Q: Which surface does this minibinder cover on its target, an XRE family transcriptional regulator from Pseudomonadota?

Target: MSAASSVASVEQYKSALLALRDKNLPSSHFAMLRAQCRAPDTAITATQLAEAVGYESYHAANLQYGTLAFNLAGILGFTPQLMHRDGSLCWWTTLSVAGEGAAYEDAQQFHFVMRPELVQALREMRWA

Starting binder: MENFEGLSREEIIRILRKILRNLKEEKVPDDNVFMFLLYLADVNDEAYEIIKKALKETGIKSRKEFYRDYANGDREKKERFLEIMIEKAKE

A: Its second helix lies across the target's Tyr58, Trp92 and Phe110, an aromatic patch bordered by polar Thr47, Gln108 and Gln109, and reaches a target loop carrying His84 and Arg85. The structures and all effects on binding are a prediction model's computed judgments, not measurements.

Q: With that binder as the baseline, what about tyrosine in place of Met35 and histidine in place of Phe36, both in its second helix?

A: The mutant is far less likely to bind, by the model. Tyr35 gains hydrogen bonds to the target's His59 and Asn62 but loses methionine's packing against Ala46, Phe110 and Phe112. His36 also loses target Phe110, suggesting that polar bonds cannot replace this nonpolar contact.

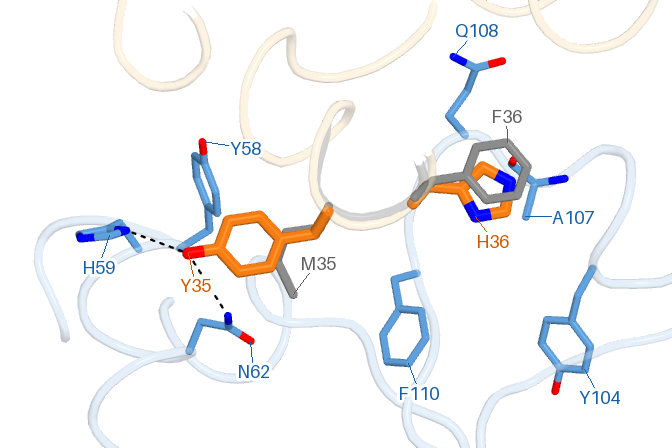
Tyrosine in place of Met35 and histidine in place of Phe36, old side chains gray and new orange, with target Tyr58, His59, Asn62 and Phe110 blue. Each close-up shows one of several predicted models, with close polar atoms joined by dashes; some don't hold up in repeat predictions, and the text doesn't count them.

Q: And glycine in place of Asp31, leucine in place of Met35, glutamate in place of Asn44 and phenylalanine in place of Tyr48?

A: Binding becomes much less likely, and the model cannot place the binder reliably. The original residues touch the target's Thr47, aromatic patch and Arg85, so several footholds may suffer together.

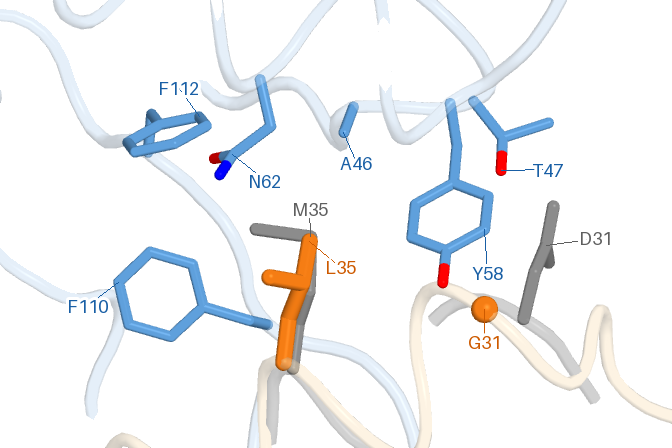
Leucine in place of Met35 and glycine in place of Asp31, with target Thr47, Tyr58 and Phe110.

Q: Leucine in place of Phe4 and lysine in place of Tyr48?

A: The model rates binding far less likely, with no dependable arrangement. The two rings originally rest against the target's Glu100 and Arg85, respectively; lysine may repel that arginine.

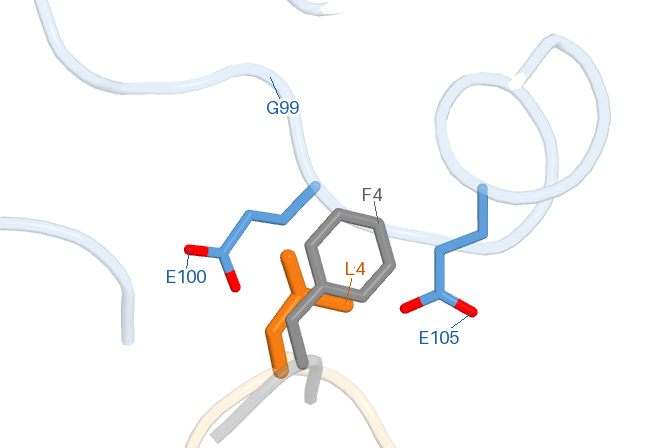
Leucine in place of Phe4, with target Glu100 and Glu105.

Q: What about isoleucine in place of Glu2, glutamate in place of Asp42 and glycine in place of Asp45?

A: Predicted chances of binding fall sharply, and placement is uncertain. Glycine removes the charge that pairs with target Arg85, while glutamate may be too long for Asp42's hydrogen bonds to target His84 and the Arg85 backbone.

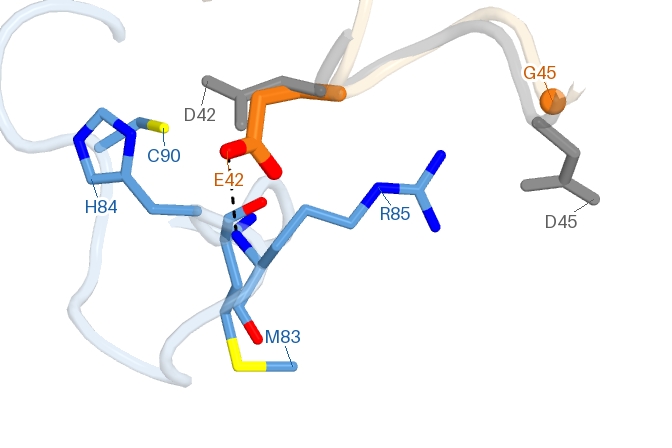
Glutamate in place of Asp42 and glycine in place of Asp45, with target His84 and Arg85.

Q: Tyrosine in place of Ile15, glutamate in place of Asp42 and lysine in place of Arg63?

A: This too is far less likely to bind, by the model, which finds no convincing fit. Asp42 and Arg63 both lie against target His84 in the baseline, so disturbing that loop contact is a plausible cause.

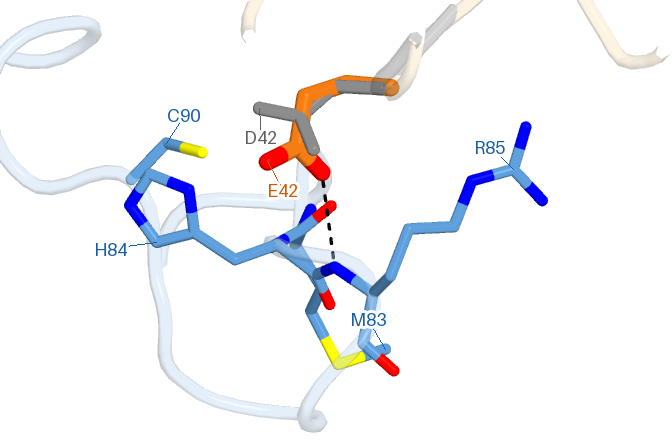
Glutamate in place of Asp42, with target His84 and Arg85.

Q: How about aspartate in place of Pro29 and leucine in place of Phe36?

A: The model finds binding more likely, and both swaps enter the baseline. Asp29, just before the second helix, hydrogen-bonds to target Thr47 and, through its backbone, to Gln109, which proline simply rests against. The smaller Leu36 keeps phenylalanine's contacts with target Gln108, Gln109 and Phe110. Either swap could be responsible.

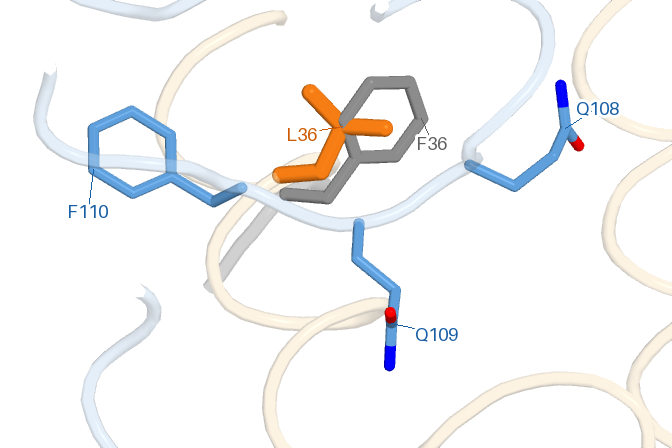
Leucine in place of Phe36, with target Gln108, Gln109 and Phe110.

Q: Asparagine in place of Met35 and glutamine in place of Tyr70?

A: That mutant is predicted to be less likely to bind. Asn35 hydrogen-bonds to target Asn62 but loses Ala46 and Phe112, again suggesting that methionine's nonpolar reach matters. Position 70 has no lasting target contact either way.

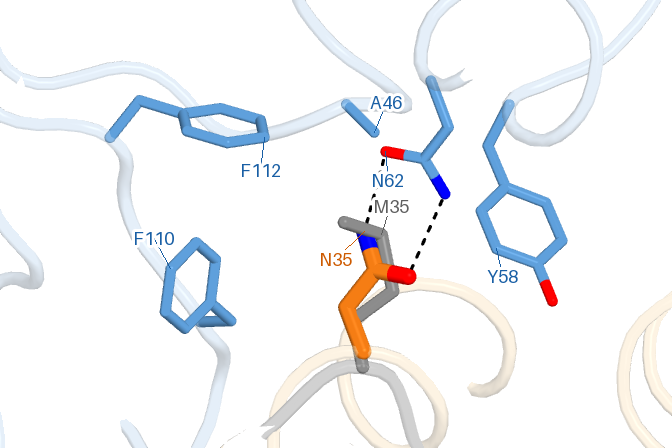
Asparagine in place of Met35, with target Ala46, Asn62 and Phe112.

Q: And tyrosine in place of Ile19, in the first helix, with phenylalanine in place of Leu36?

A: By the model, binding is much less likely. Tyr19 keeps isoleucine's contact with target Gln108, but Phe36 only grazes target Phe110, losing leucine's broader packing. The binder's Asp29 also loses its bond to target Gln109. The added bulk may fit poorly.

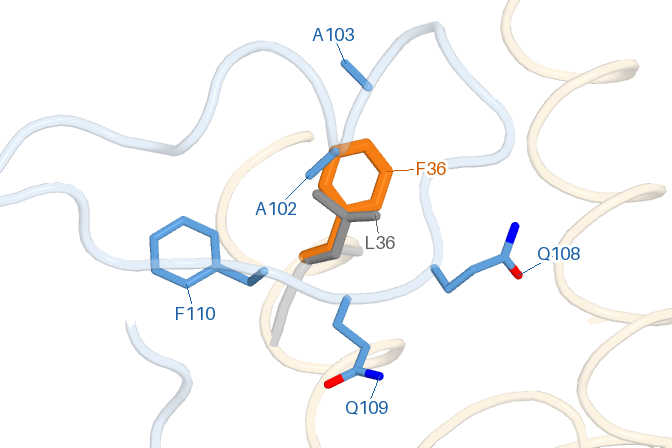
Phenylalanine in place of Leu36, with target Gln108, Gln109 and Phe110.

Q: Alanine in place of Val28, phenylalanine in place of Ala41 and leucine in place of Tyr48?

A: The modelled likelihood of binding drops. Loop position 28 shifts from target Gln108 to Gln109, and binder Tyr39 stops packing against target Glu100. Positions 41 and 48 still touch target Arg85, leaving no clear culprit.

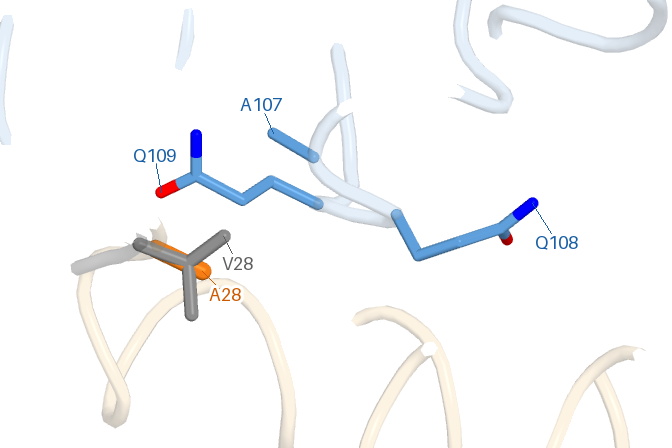
Alanine in place of Val28, with target Gln108 and Gln109.

Q: What of isoleucine in place of Met35, phenylalanine in place of Tyr39, isoleucine in place of Tyr48 and leucine in place of Arg63?

A: Binding is computed to be far less likely, with no trustworthy placement. Phenylalanine lacks the hydroxyl that Tyr39 offers target Glu100, and branched isoleucine may fit the aromatic patch less well than flexible Met35.

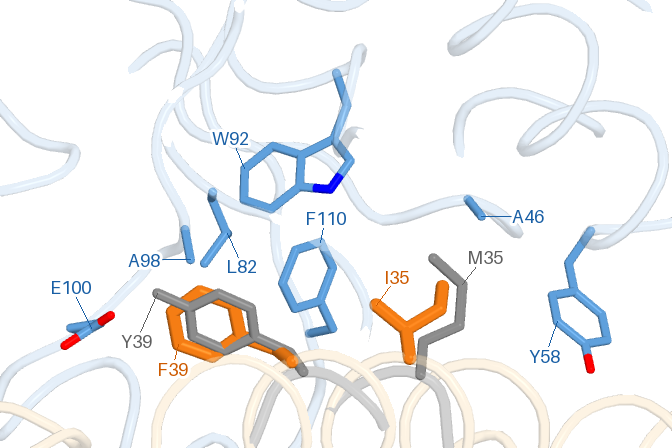
Phenylalanine in place of Tyr39 and isoleucine in place of Met35, overlaid on the baseline pose, with target Tyr58, Trp92 and Glu100.

Q: Isoleucine in place of Val28, aspartate in place of Asn32, phenylalanine in place of Leu36 and methionine in place of Ile51?

A: The model considers this less likely to bind. Positions 28, 32 and 36 largely keep or extend their contacts, and 51 stays off the interface. The cost may be indirect: binder Met35 loses target Phe112, and binder Tyr39 loses target Leu82.

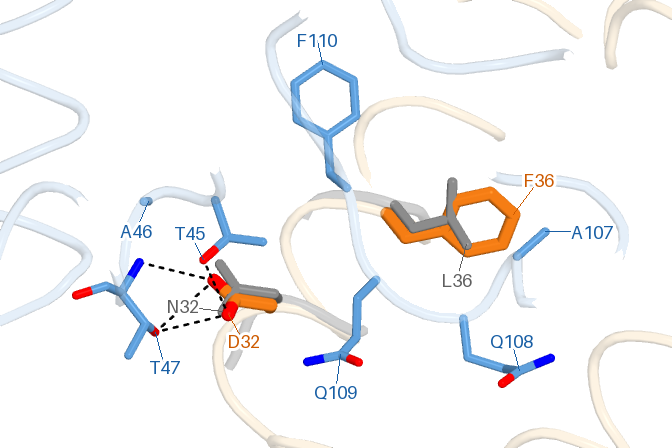
Aspartate in place of Asn32 and phenylalanine in place of Leu36, with target Thr45, Thr47 and Phe110.

Q: Arginine in place of Leu36 and aspartate in place of Tyr48?

A: These make binding far less likely, by the model. The binder shifts, Arg36 trades leucine's packing for hydrogen bonds to the target backbone at Tyr104 and Glu105, and Asp48 loses tyrosine's contact with target Arg85. Charge seems a poor substitute for packing here.

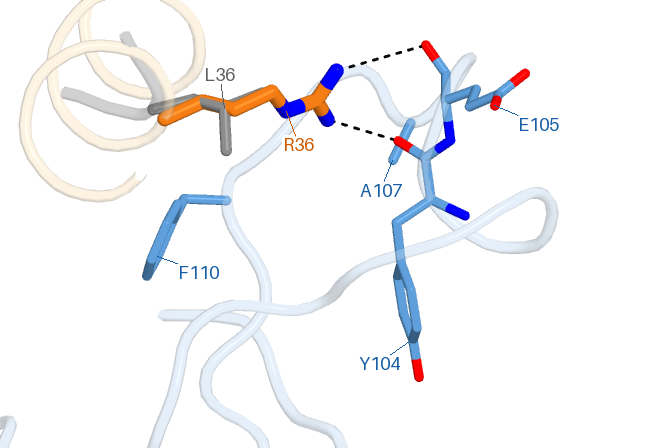
Arginine in place of Leu36, the old binder overlaid on the new pose, with target Tyr104, Glu105 and Phe110.

Q: And threonine in place of Ile19, methionine in place of Leu36, and tyrosine in place of both Asn44 and Asp45?

A: The prediction is much less likely binding, with the complex unresolved. Tyr45 cannot keep the salt bridge to target Arg85, and the swaps at 19 and 36 may disturb packing around target Gln108.

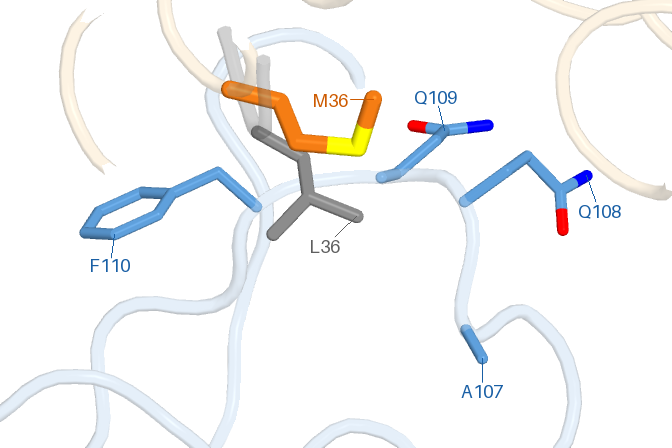
Methionine in place of Leu36, with target Gln108, Gln109 and Phe110.

Q: Leucine in place of Phe4, aspartate in place of Asn32 and asparagine in place of Met35?

A: This mutant is far less likely to bind, the model says. Leu4 and Asp32 preserve their predecessors' contacts, whereas Asn35 again loses target Ala46 and Phe112. That implicates position 35 without isolating it.

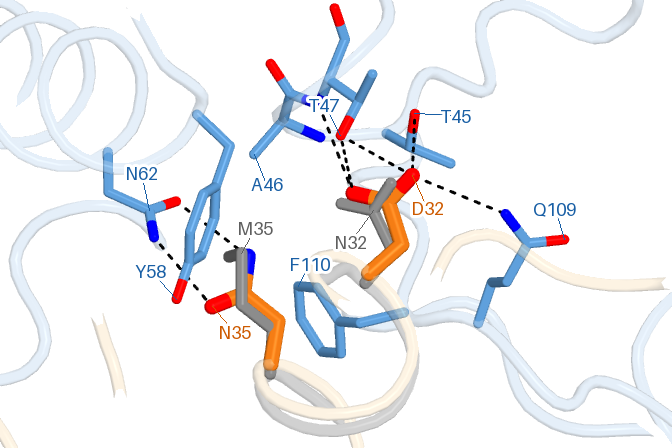
Aspartate in place of Asn32 and asparagine in place of Met35, with target Thr47, Tyr58 and Asn62.

Q: How about serine in place of Glu2, tyrosine in place of both Ile19 and Val28, and phenylalanine in place of Asp29?

A: The computed chance of binding falls steeply. Phe29 loses aspartate's bonds to target Thr47 and Gln109, and Tyr28 loses valine's packing against target Gln108. A new bond from Ser2 to target Glu100 apparently cannot compensate, and Tyr19 keeps the same partner.

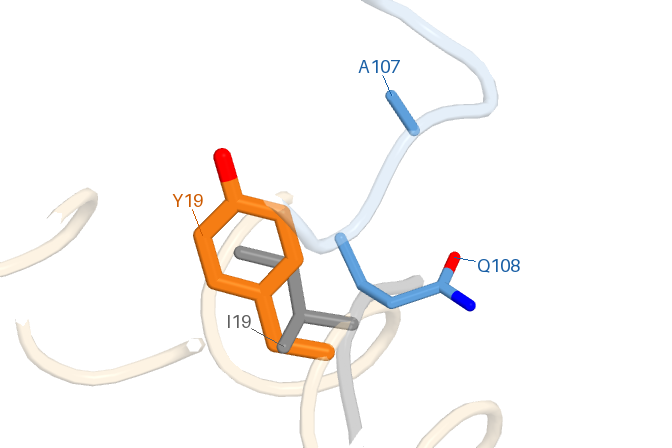
Tyrosine in place of Ile19, with target Ala107 and Gln108.

Q: Aspartate in place of Asn32, serine in place of Val33, isoleucine in place of Val43 and tryptophan in place of Tyr48?

A: Binding is more likely, by the model, so this becomes the baseline. Ser33 hydrogen-bonds to the backbone of target Gln108, a residue valine only brushes. Asp32 keeps bonds to target Thr45 and Thr47, while the larger Ile43 and Trp48 still meet target Leu82 and Arg85. The new bond and fuller packing may both help, although binder Asp29 loses its bond to Thr47.

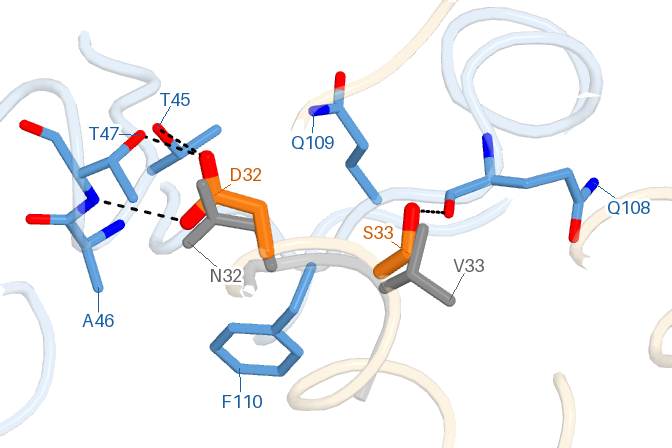
Aspartate in place of Asn32 and serine in place of Val33, with target Thr45, Thr47 and Gln108.

Q: Lysine in place of Glu2, leucine in place of Ile15 and isoleucine in place of Glu79?

A: The model judges this more likely to bind, and all three join the baseline. These positions have little or no target contact before or after, so the reason is unclear. Elsewhere, binder Phe4 gains packing against target Glu105, and binder Asn22 bonds to target Gln108.

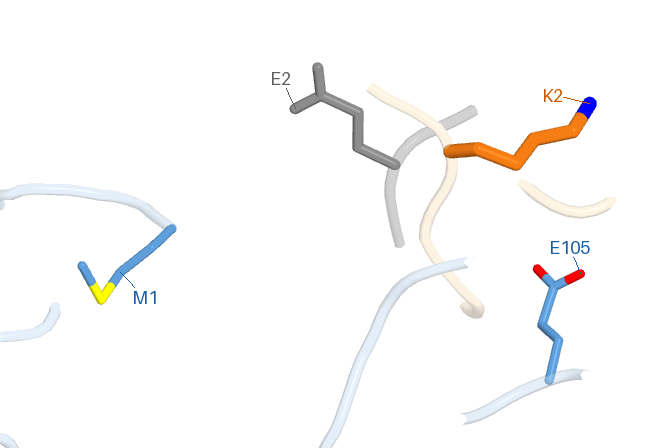
Lysine in place of Glu2, with target Met1 and Glu105.

Q: What about valine in place of Phe4, arginine in place of Lys18, lysine in place of Asn22 and threonine in place of Asp42?

A: Binding looks far less likely to the model, which settles on no reliable position. The replaced residues engage target Glu100, Gln108 and His84, so several contacts are at risk together.

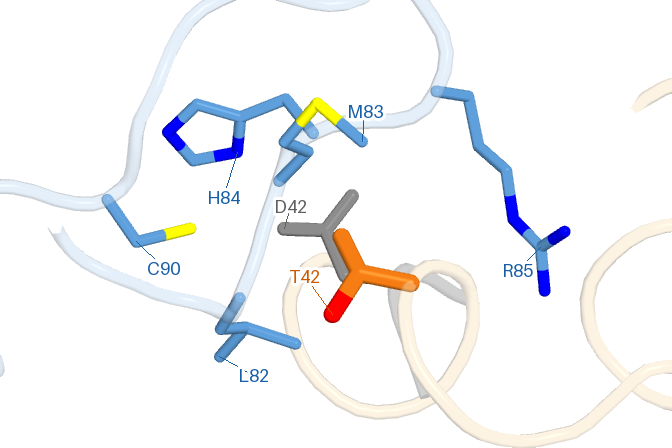
Threonine in place of Asp42, overlaid on the baseline pose, with target His84 and Arg85.

Q: Serine in place of Leu15, histidine in place of Asp42 and aspartate in place of Ile43?

A: The mutant is much less likely to bind, by the model, and its placement is doubtful. Histidine may not reproduce Asp42's bonds to the target loop, while Asp43 puts a charge where isoleucine meets the target's nonpolar Leu82.

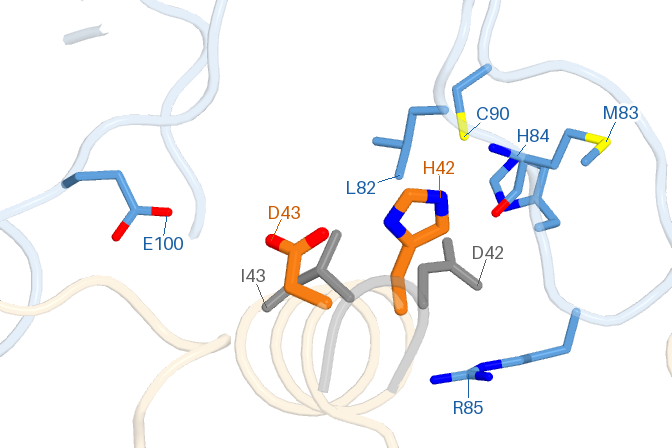
Histidine in place of Asp42 and aspartate in place of Ile43, overlaid on the baseline pose, with target Leu82, His84 and Arg85.

Q: Which design comes out best?

A: The baseline carrying Lys2, Leu15, Asp29, Asp32, Ser33, Leu36, Ile43, Trp48 and Ile79. The model is confident of its interface and finds it far more likely to bind than the starting design.

Its sequence: MKNFEGLSREEIIRLLRKILRNLKEEKVDDDDSFMLLLYLADINDEAWEIIKKALKETGIKSRKEFYRDYANGDREKKIRFLEIMIEKAKE

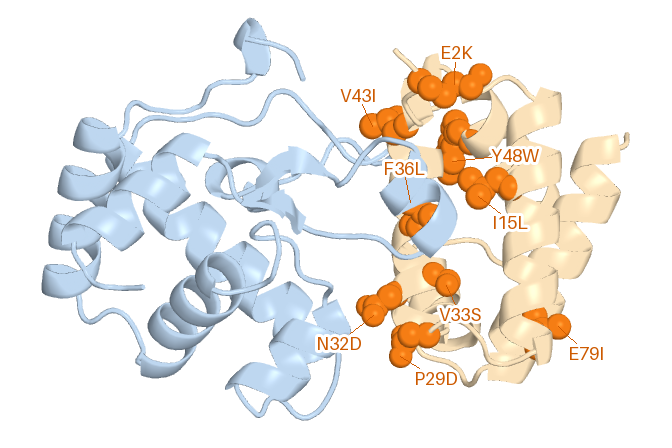
The final complex, target pale blue and binder pale orange, with side chains that differ from the start as orange spheres.

Q: So what does this target want from a binder?

A: The predictions favor a nonpolar center around target Phe110: flexible methionine at binder position 35, leucine at 36, and tyrosine at 39, which also bonds to target Glu100. Beside it, they favor short polar side chains, the binder's Asp29, Asp32 and Ser33, facing the target's threonines and exposed backbone. At the target's Leu82, His84 and Arg85, they favor the binder's Ile43 and Trp48 for packing, Asp42 for hydrogen bonds and Asp45 for a salt bridge.

They disfavor replacing binder Met35, Asp42 or Asp45, putting charges at 36, 43 or 48, and adding aromatic bulk at 19, 28 or 29. Every mutant combines swaps, so each preference for a single position remains an inference.